Mutating a minibinder against an ArsR family regulator

The target was a bacterial DNA-binding transcriptional regulator of the ArsR family.

Target sequence: MRRTPKPMLLDLVFAALSDATRRGLLTRLIDGEATVGELAEPLQMSLPAVSKHLRVLEDAGLLRRRINGRTHYITANPKPLHEAVNWIERHRQMWEGSFDKPASLVERAPPETPAGETGTPEMA

Starting binder sequence: SNSAIFDLLETIARLLAKFLRKKLGDDEADELVESILKMIEKAKSEGGDDKKKAAEQIEEILKELKKLIKIIDEAEKKQ

Modelled complex:
Amino acid sequence: MRRTPKPMLLDLVFAALSDATRRGLLTRLIDGEATVGELAEPLQMSLPAVSKHLRVLEDAGLLRRRINGRTHYITANPKPLHEAVNWIERHRQMWEGSFDKPASLVERAPPETPAGETGTPEMA
Amino acid sequence: SNSAIFDLLETIARLLAKFLRKKLGDDEADELVESILKMIEKAKSEGGDDKKKAAEQIEEILKELKKLIKIIDEAEKKQ
């Protein structure tokens, strides 16, 4: 609220994966390394348009870029998918732990969302 | 919403499955992947008002996704 945390990894991953073009790009990149041109040609898209999609994937951590001269080589990175699964699991466990105690055991949770905590809000 | 979480889990499962098939070959991945996708499809078709059932389904799906992740992590350690 007063200090907004960084976007959570799940938000970035969800936004990146919400677009069919980006899902297709990532699927192709799992099959093997590719240049931007190799990705653009089958989609009949301009290089700037494909690069915009790749930037969204890269910001979510879902790909890596290697530059050799003027050629950009792109590979897929599954680590953010692992992190998203872990985040979903942690979120569910927090809710299940809260079901058995009154949500307002103390008058209301004190200012709970301290900055810097990694997806583990205090509900005290 | 429950619908959004199951859609996300399906997307993640299909992407992780493709990583696994690339690392280990199609046959070794297919049985686990098929099981996970069936669980998700069932959960999406049964996503009614029963929040306890939905929570149990999510837990089962996550358990299987963690098996997928563990196998992928082990394959990556060989690099």
């Amino acid at each position: 609220m007063r200090r907004t945390p960084k976007p959570m990894l799940l938000d970035l991953v969800f936004a990146a994966l919400s677009d069919a073009t980006r899902r297709g790009l990532l699927t192709r990149l799992i099959d093997g390394e590719a240049t931007v041109g190799e990705l653009a040609e089958p989609l009949q898209m301009s290089l700037p348009a494909v690069s915009k999609h790749l930037r969204v994937l890269e910001d979510a951590g879902l790909l890596r870029r290697r530059i050799n001269g003027r050629t950009h080589y792109i590979t897929a990175n599954p680590k953010p998918l692992h992190e998203a699964v872990n985040w979903i699991e942690r979120h569910r466990q927090m809710w299940e732990g809260s079901f058995d105690k009154p949500a307002s055991l103390v008058e209301r949770a004190p200012p709970e969302t301290p900055a810097g905590e990694t997806g583990t809000p205090e509900m005290a | 919403s429950n619908s959004a979480i199951f859609d996300l889990l399906e997307t993640i499962a299909r992407l992780l499955a493709k990583f696994l098939r690339k690392k280990l070959g199609d046959d070794e991945a297919d049985e686990l992947v098929e099981s996970i996708l069936k669980m998700i499809e069932k959960a999406k078709s049964e996503g009614g008002d029963d929040k306890k059932k939905a929570a149990e389904q999510i837990e089962e799906i996550l358990k299987e996704l963690k098996k997928l992740i563990k196998i992928i992590d082990e394959a990556e350690k060989k690099q």

All structures and outcomes described here were predicted by computation, and none was measured in an experiment.

Trial 1. The mutation F19->M, in helix 1 of the binder, ranked far worse than the starting design, which remained the incumbent, or best design so far. The phenylalanine ring had rested against target I30, A76, N77 and P78, and the variant could not be placed on the target with confidence. Methionine is also hydrophobic, but it is slender and flexible, so the site probably favored the broad, rigid face of a ring.

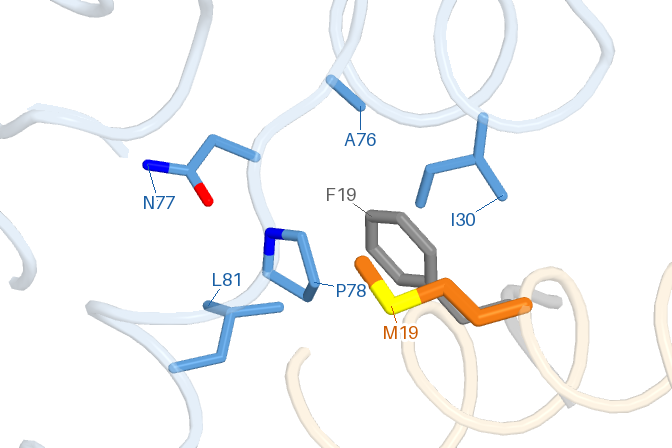
Binder mutation F19->M beside target I30, A76, N77, P78 and L81, with the old side chain in gray, the new one in orange and target residues in blue. Throughout, dashed lines are the polar contacts of just the one model drawn; a bond that most other predictions lack is treated as absent in the text.

Trial 2. Two helix 1 mutations, L16->I and F19->E, together ranked far worse than the incumbent. Binder L16 had touched target L81, next to the patch covered by binder F19, and no reliable complex emerged for the variant. Burying a carboxylate against largely nonpolar residues costs it its hydration, which made glutamate the likelier culprit, although the effect of the isoleucine could not be separated.

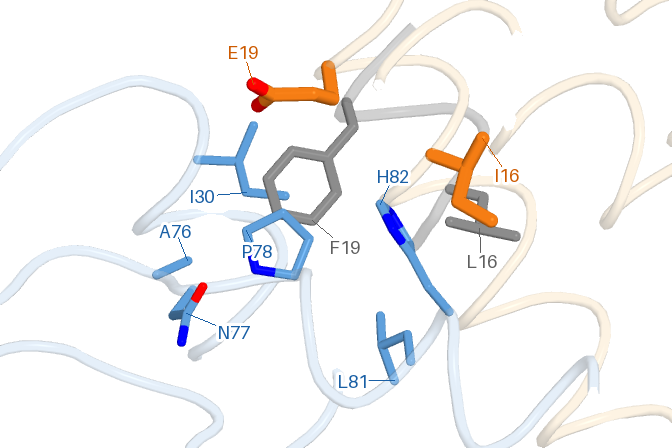
Binder mutations L16->I and F19->E with target I30, A76, N77, P78, L81 and H82.

Trial 3. Pairing K18->I in helix 1 with K66->R in helix 3 gave a design that ranked worse. Each lysine had done two jobs. Binder K18 lay along target T27 and I30 and formed a salt bridge with D31, while binder K66 both leaned on target E89 and paired with its charge. The variant's placement was uncertain. Since arginine keeps a positive charge and isoleucine does not, the lost partner for D31 was a plausible cause, but either mutation could have contributed.

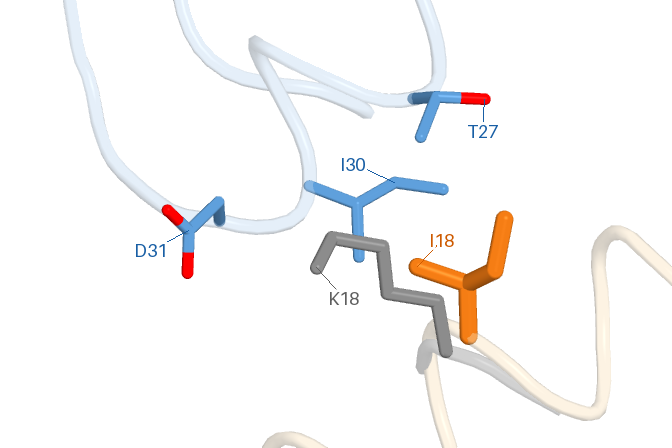
Binder mutation K18->I with target T27, I30 and D31.

Trial 4. With L15->W in helix 1, the binder ranked far worse. The leucine had nestled among target L17, L26 and L81, and the tryptophan version had no dependable predicted fit. A side chain surrounded in this way has little room to grow, so the bulky indole probably kept the helix from seating.

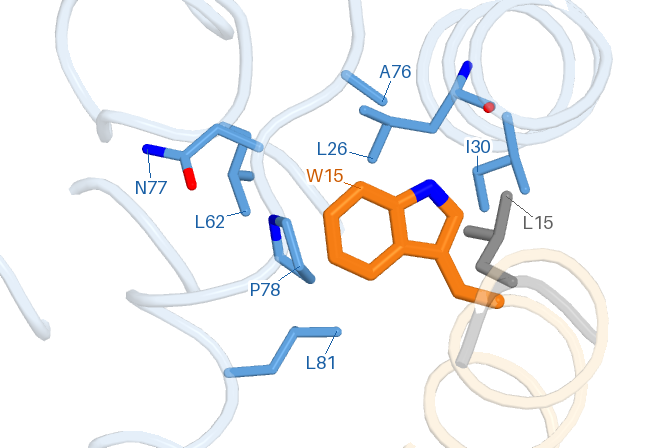
Binder mutation L15->W among target residues including L26, I30, A76, P78 and L81.

Trial 5. D73->Y, toward the end of helix 3, ranked worse than the incumbent. The aspartate had made a hydrogen bond with target H82. Tyrosine can also form hydrogen bonds, but its hydroxyl sits at the far end of a large ring, which may have been awkward to accommodate here. The modelled complex was too uncertain to show what the ring did.

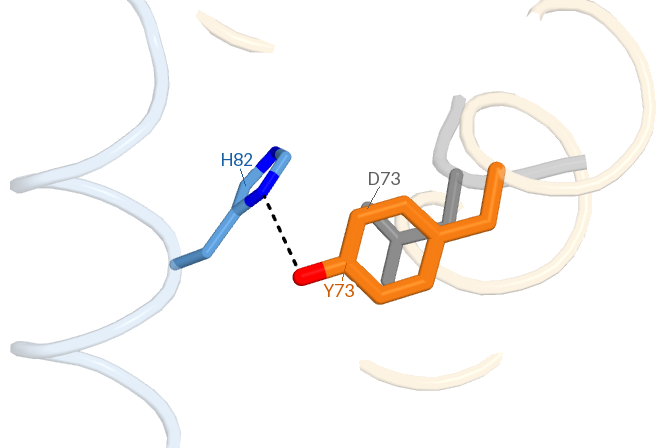
Binder mutation D73->Y with target H82.

Trial 6. The helix 1 pair K18->L and K22->F ranked worse. Both lysines had engaged target D31, K18 through a salt bridge and K22 through a hydrogen bond to its backbone. No trustworthy arrangement was found for the variant, but neither new side chain could have supplied those interactions. This suggested that the region around D31 favored a polar partner, without showing which lysine mattered more.

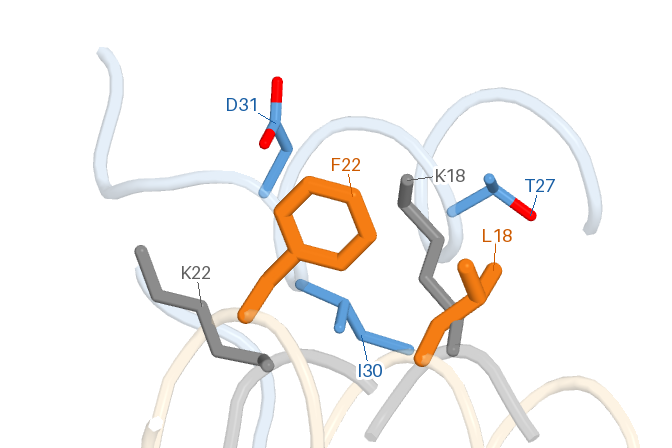
Binder mutations K18->L and K22->F with target T27, I30 and D31.

Trial 7. On its own, L8->I in helix 1 ranked worse. The leucine had sat against target F14, while the isoleucine variant could not be positioned reliably. The two side chains are isomers, but isoleucine branches next to the backbone, which shifts its bulk and suits a helix less well. Either difference might have disturbed the fit against the aromatic ring.

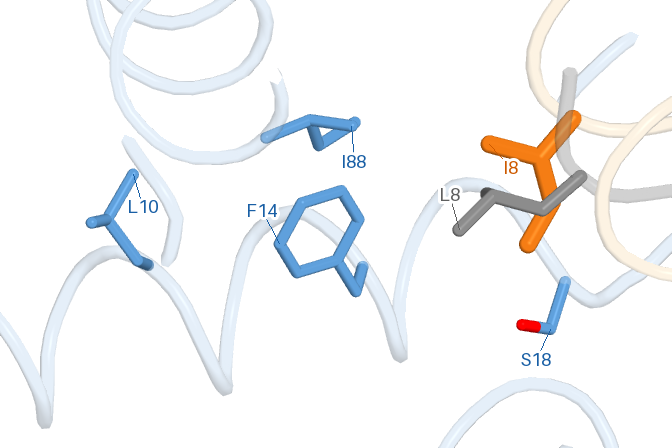
Binder mutation L8->I with target L10, F14, S18 and I88.

Trial 8. The helix 3 mutation E59->Y ranked about the same as the incumbent and was not kept. The glutamate had been close to the like charge of target E96. Tyrosine removed that pairing and lay against target R92. Both changes looked favorable, so the contacts did not explain the lack of a gain.

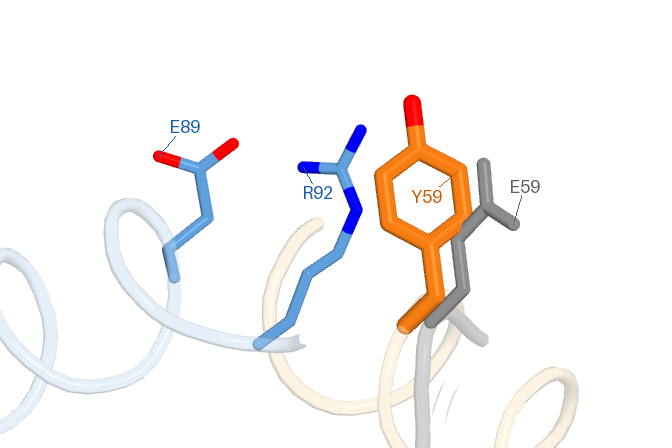
Binder mutation E59->Y with target E89 and R92.

Trial 9. A design carrying L9->D in helix 1 and E59->A in helix 3 ranked far worse. Binder L9 had only grazed target I88, binder E59 had been near target E96, and the variant yielded no credible complex. Because the charge at position 59 had been dispensable in trial 8, suspicion fell on the aspartate. A leucine that contributes little to the interface may still support the binder's own fold, though this trial did not establish that.

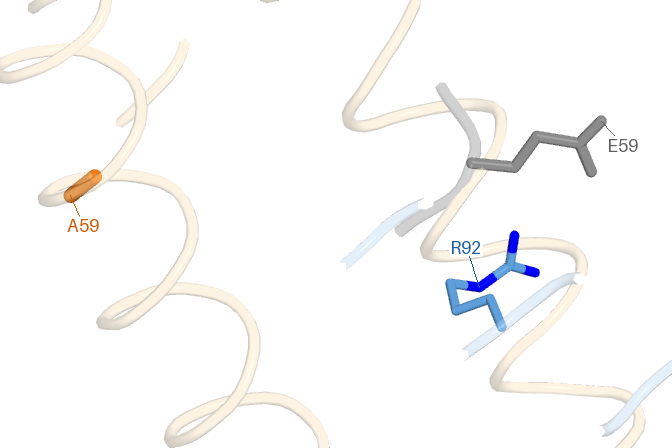
Binder mutation E59->A near target R92, with the variant laid onto the earlier design's pose.

Trial 10. A design carrying I5->M in helix 1 and D73->Q in helix 3 ranked far better and became the incumbent. Where isoleucine had scarcely reached target I88, the longer methionine settled against it. Glutamine gave up the hydrogen bond to target H82 and only brushed that residue. Improved nonpolar packing was a reasonable explanation, but neither mutation was tried alone, so the credit belonged to the pair. The hydrogen bond was evidently not essential in this design.

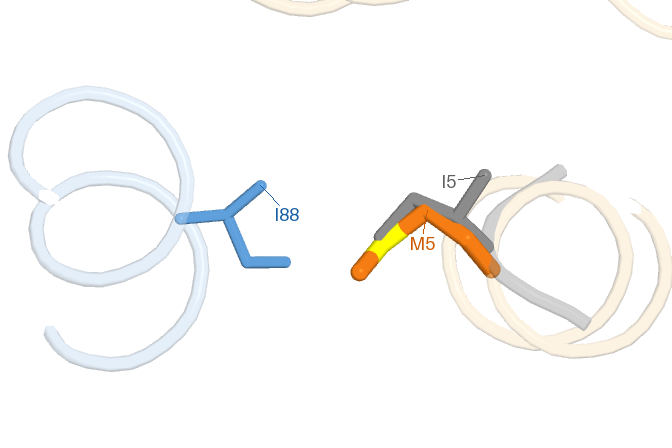
Binder mutation I5->M with target I88.

Trial 11. L62->V, in helix 3, ranked better and was carried forward with M5 and Q73. Valine touched target I88 and E89, just as leucine had, so the contacts offered no clear reason for the gain. One possibility was that the shorter side chain let the helix sit more comfortably against the target.

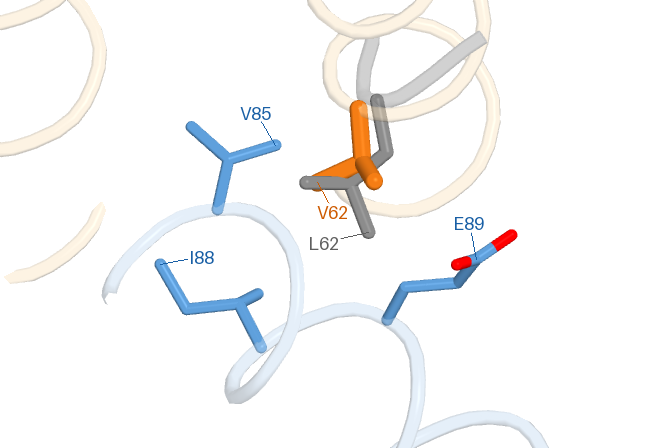
Binder mutation L62->V with target V85, I88 and E89.

Trial 12. When L15->I and K18->E were made together in helix 1, the result ranked far worse. In the incumbent, binder L15 reached target I30 as well as L17, L26 and L81, whereas isoleucine kept only the leucines. Glutamate at position 18 still lay along target T27 and I30, but it lost the salt bridge and brought a negative charge near D31. Poorer packing and charge repulsion may both have contributed.

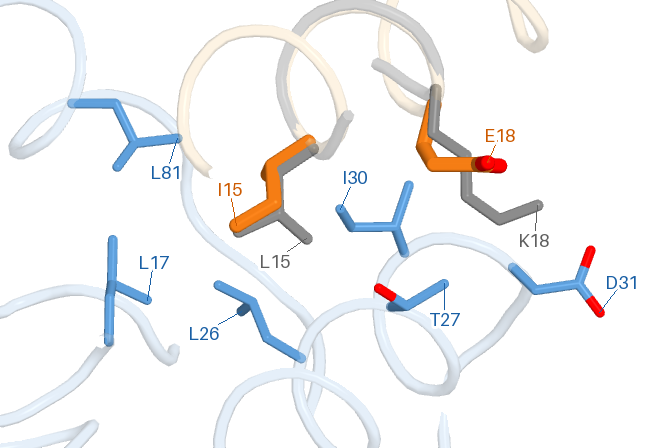
Binder mutations L15->I and K18->E with target L17, L26, T27, I30, D31 and L81.

Trial 13. The helix 1 mutation K18->R left the ranking essentially unchanged, and the incumbent stayed. Arginine preserved the contacts with target T27 and I30 and the salt bridge to D31, while elsewhere binder A4 came into contact with target F14. The position appeared to accept either long, positively charged side chain.

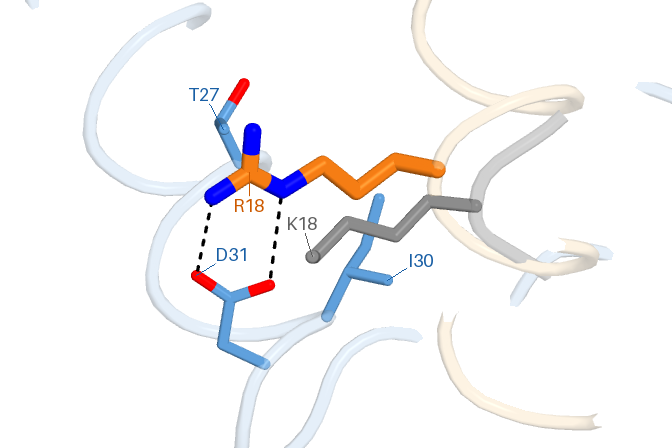
Binder mutation K18->R with target T27, I30 and D31.

Trial 14. Combined, F19->R in helix 1 and E59->Y in helix 3 ranked far worse. Binder F19 had covered target I30, A76 and P78, and binder E59, though still near target E96, had by now formed a salt bridge with target R92. The variant had no convincing placement. Tyrosine at 59 had been tolerated in the starting design, so putting a charge in place of the F19 ring was the likelier problem, although losing the salt bridge could also have mattered.

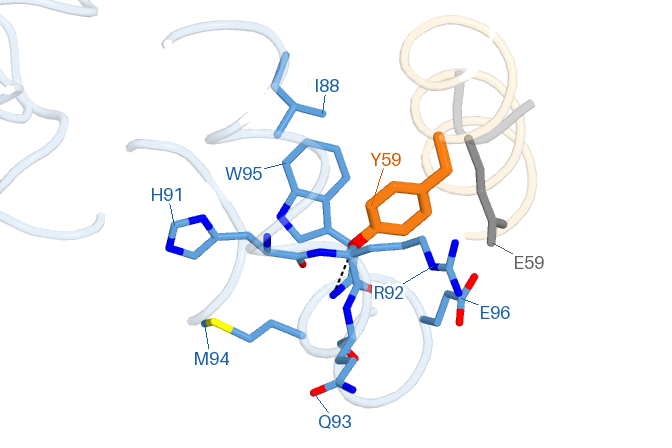
Binder mutation E59->Y with target residues including I88, R92, W95 and E96.

Trial 15. M5->F and K18->L, both in helix 1, ranked worse than the incumbent. Phenylalanine still met target I88, and leucine still met target T27 and I30. However, the salt bridge to D31 disappeared, and binder T11 lost touch with target R23. The result fitted a preference for positive charge at position 18, but the stiffer ring at position 5 might also have shifted the helix.

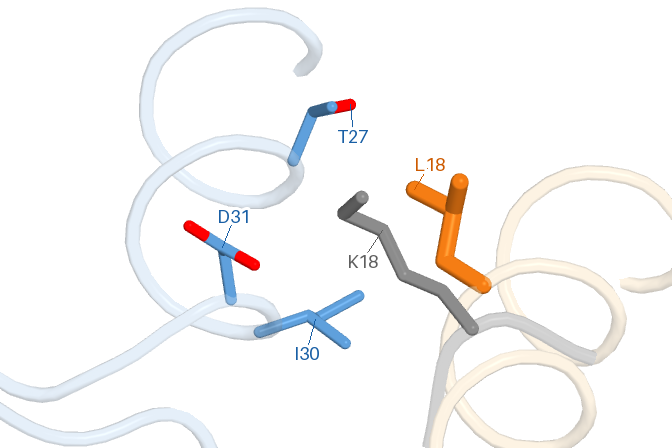
Binder mutation K18->L with target T27, I30 and D31.

Trial 16. With K18->R in helix 1 and E59->M in helix 3, the design ranked better and took over as the incumbent. Arginine maintained the lysine's contacts with target T27, I30 and D31. Methionine gave up the salt bridge to target R92, removed the like charge near E96, and lay against E89, R92 and W95. Elsewhere, binder A4 met target F14 and binder K51 met target F99. Since K18->R alone had made no real difference to the same incumbent, the gain pointed to E59->M, at least alongside arginine. Its flexible chain may have fitted the tryptophan and the carbon stems of the charged residues in a way that tyrosine had not in the starting design.

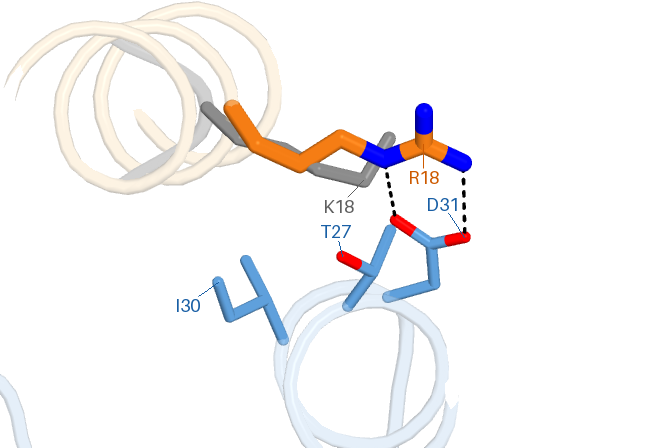
Binder mutation K18->R beside target T27, I30 and D31.

Trial 17. The mutations K22->I in helix 1 and I58->Q in helix 3 ranked worse and were discarded. Binder K22 had touched target I30 and D31, while isoleucine reached only D31. Binder I58 had rested on target W95 and F99, and glutamine traded that packing for a hydrogen bond to R92. Binder N2 and K51 also lost target F99, and binder M5 lost W95. The new hydrogen bond apparently did not make up for the lost packing, though the two mutations' shares were unresolved.

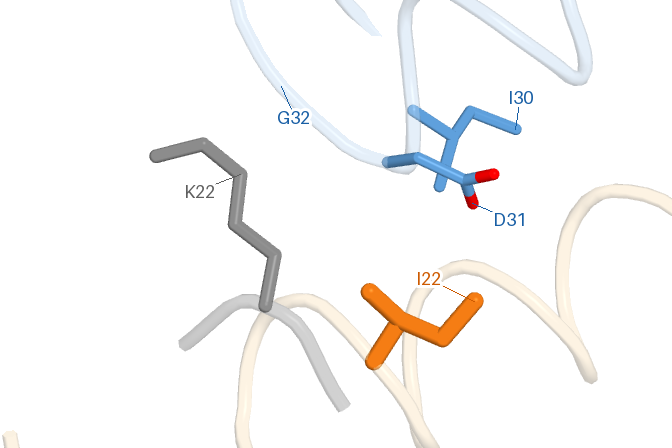
Binder mutation K22->I with target I30, D31 and G32.

The best design overall was the incumbent from trial 16. It carried I5->M, K18->R, E59->M, L62->V and D73->Q, ranked far better than the start, and had a confidently predicted interface.

Final binder sequence: SNSAMFDLLETIARLLARFLRKKLGDDEADELVESILKMIEKAKSEGGDDKKKAAEQIMEIVKELKKLIKIIQEAEKKQ

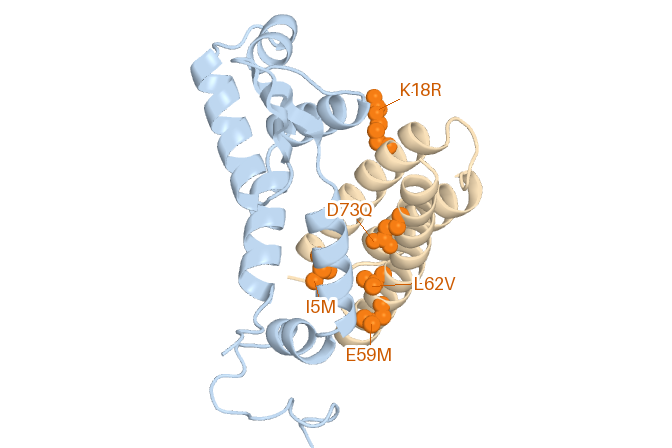
The whole final complex, with the target in pale blue, the binder in pale orange and the side chains that differ from the start as orange spheres.

The predictions favored a binder whose helix 1 presented closely fitted nonpolar side chains: L8 against target F14, L15 among target L17, L26, I30 and L81, and the ring of F19 over target I30, A76 and P78. Binder T11, I12 and L16 completed this face, though none was tested alone. Beside it, the predictions favored lysine or arginine at position 18, long enough to lie across target T27 and I30 and pair with D31.

On the other part of the interface, the favored design covered target I88, W95 and F99 with medium or small nonpolar side chains, namely binder M5, I58, M59 and V62. Binder L65 and I69 met target V85, while binder K51 and K66 formed salt bridges with target D100 and E89, respectively.

The predictions disfavored replacing the ring at 19, putting tryptophan at 15 or tyrosine at 73, and moving the branch point at 8. Less certainly, because the mutations came in pairs, they also argued against losing the positive charge at 18, placing an acid at 9, or making 58 polar. For this target, a nonpolar side chain ranked well when its shape also suited the site.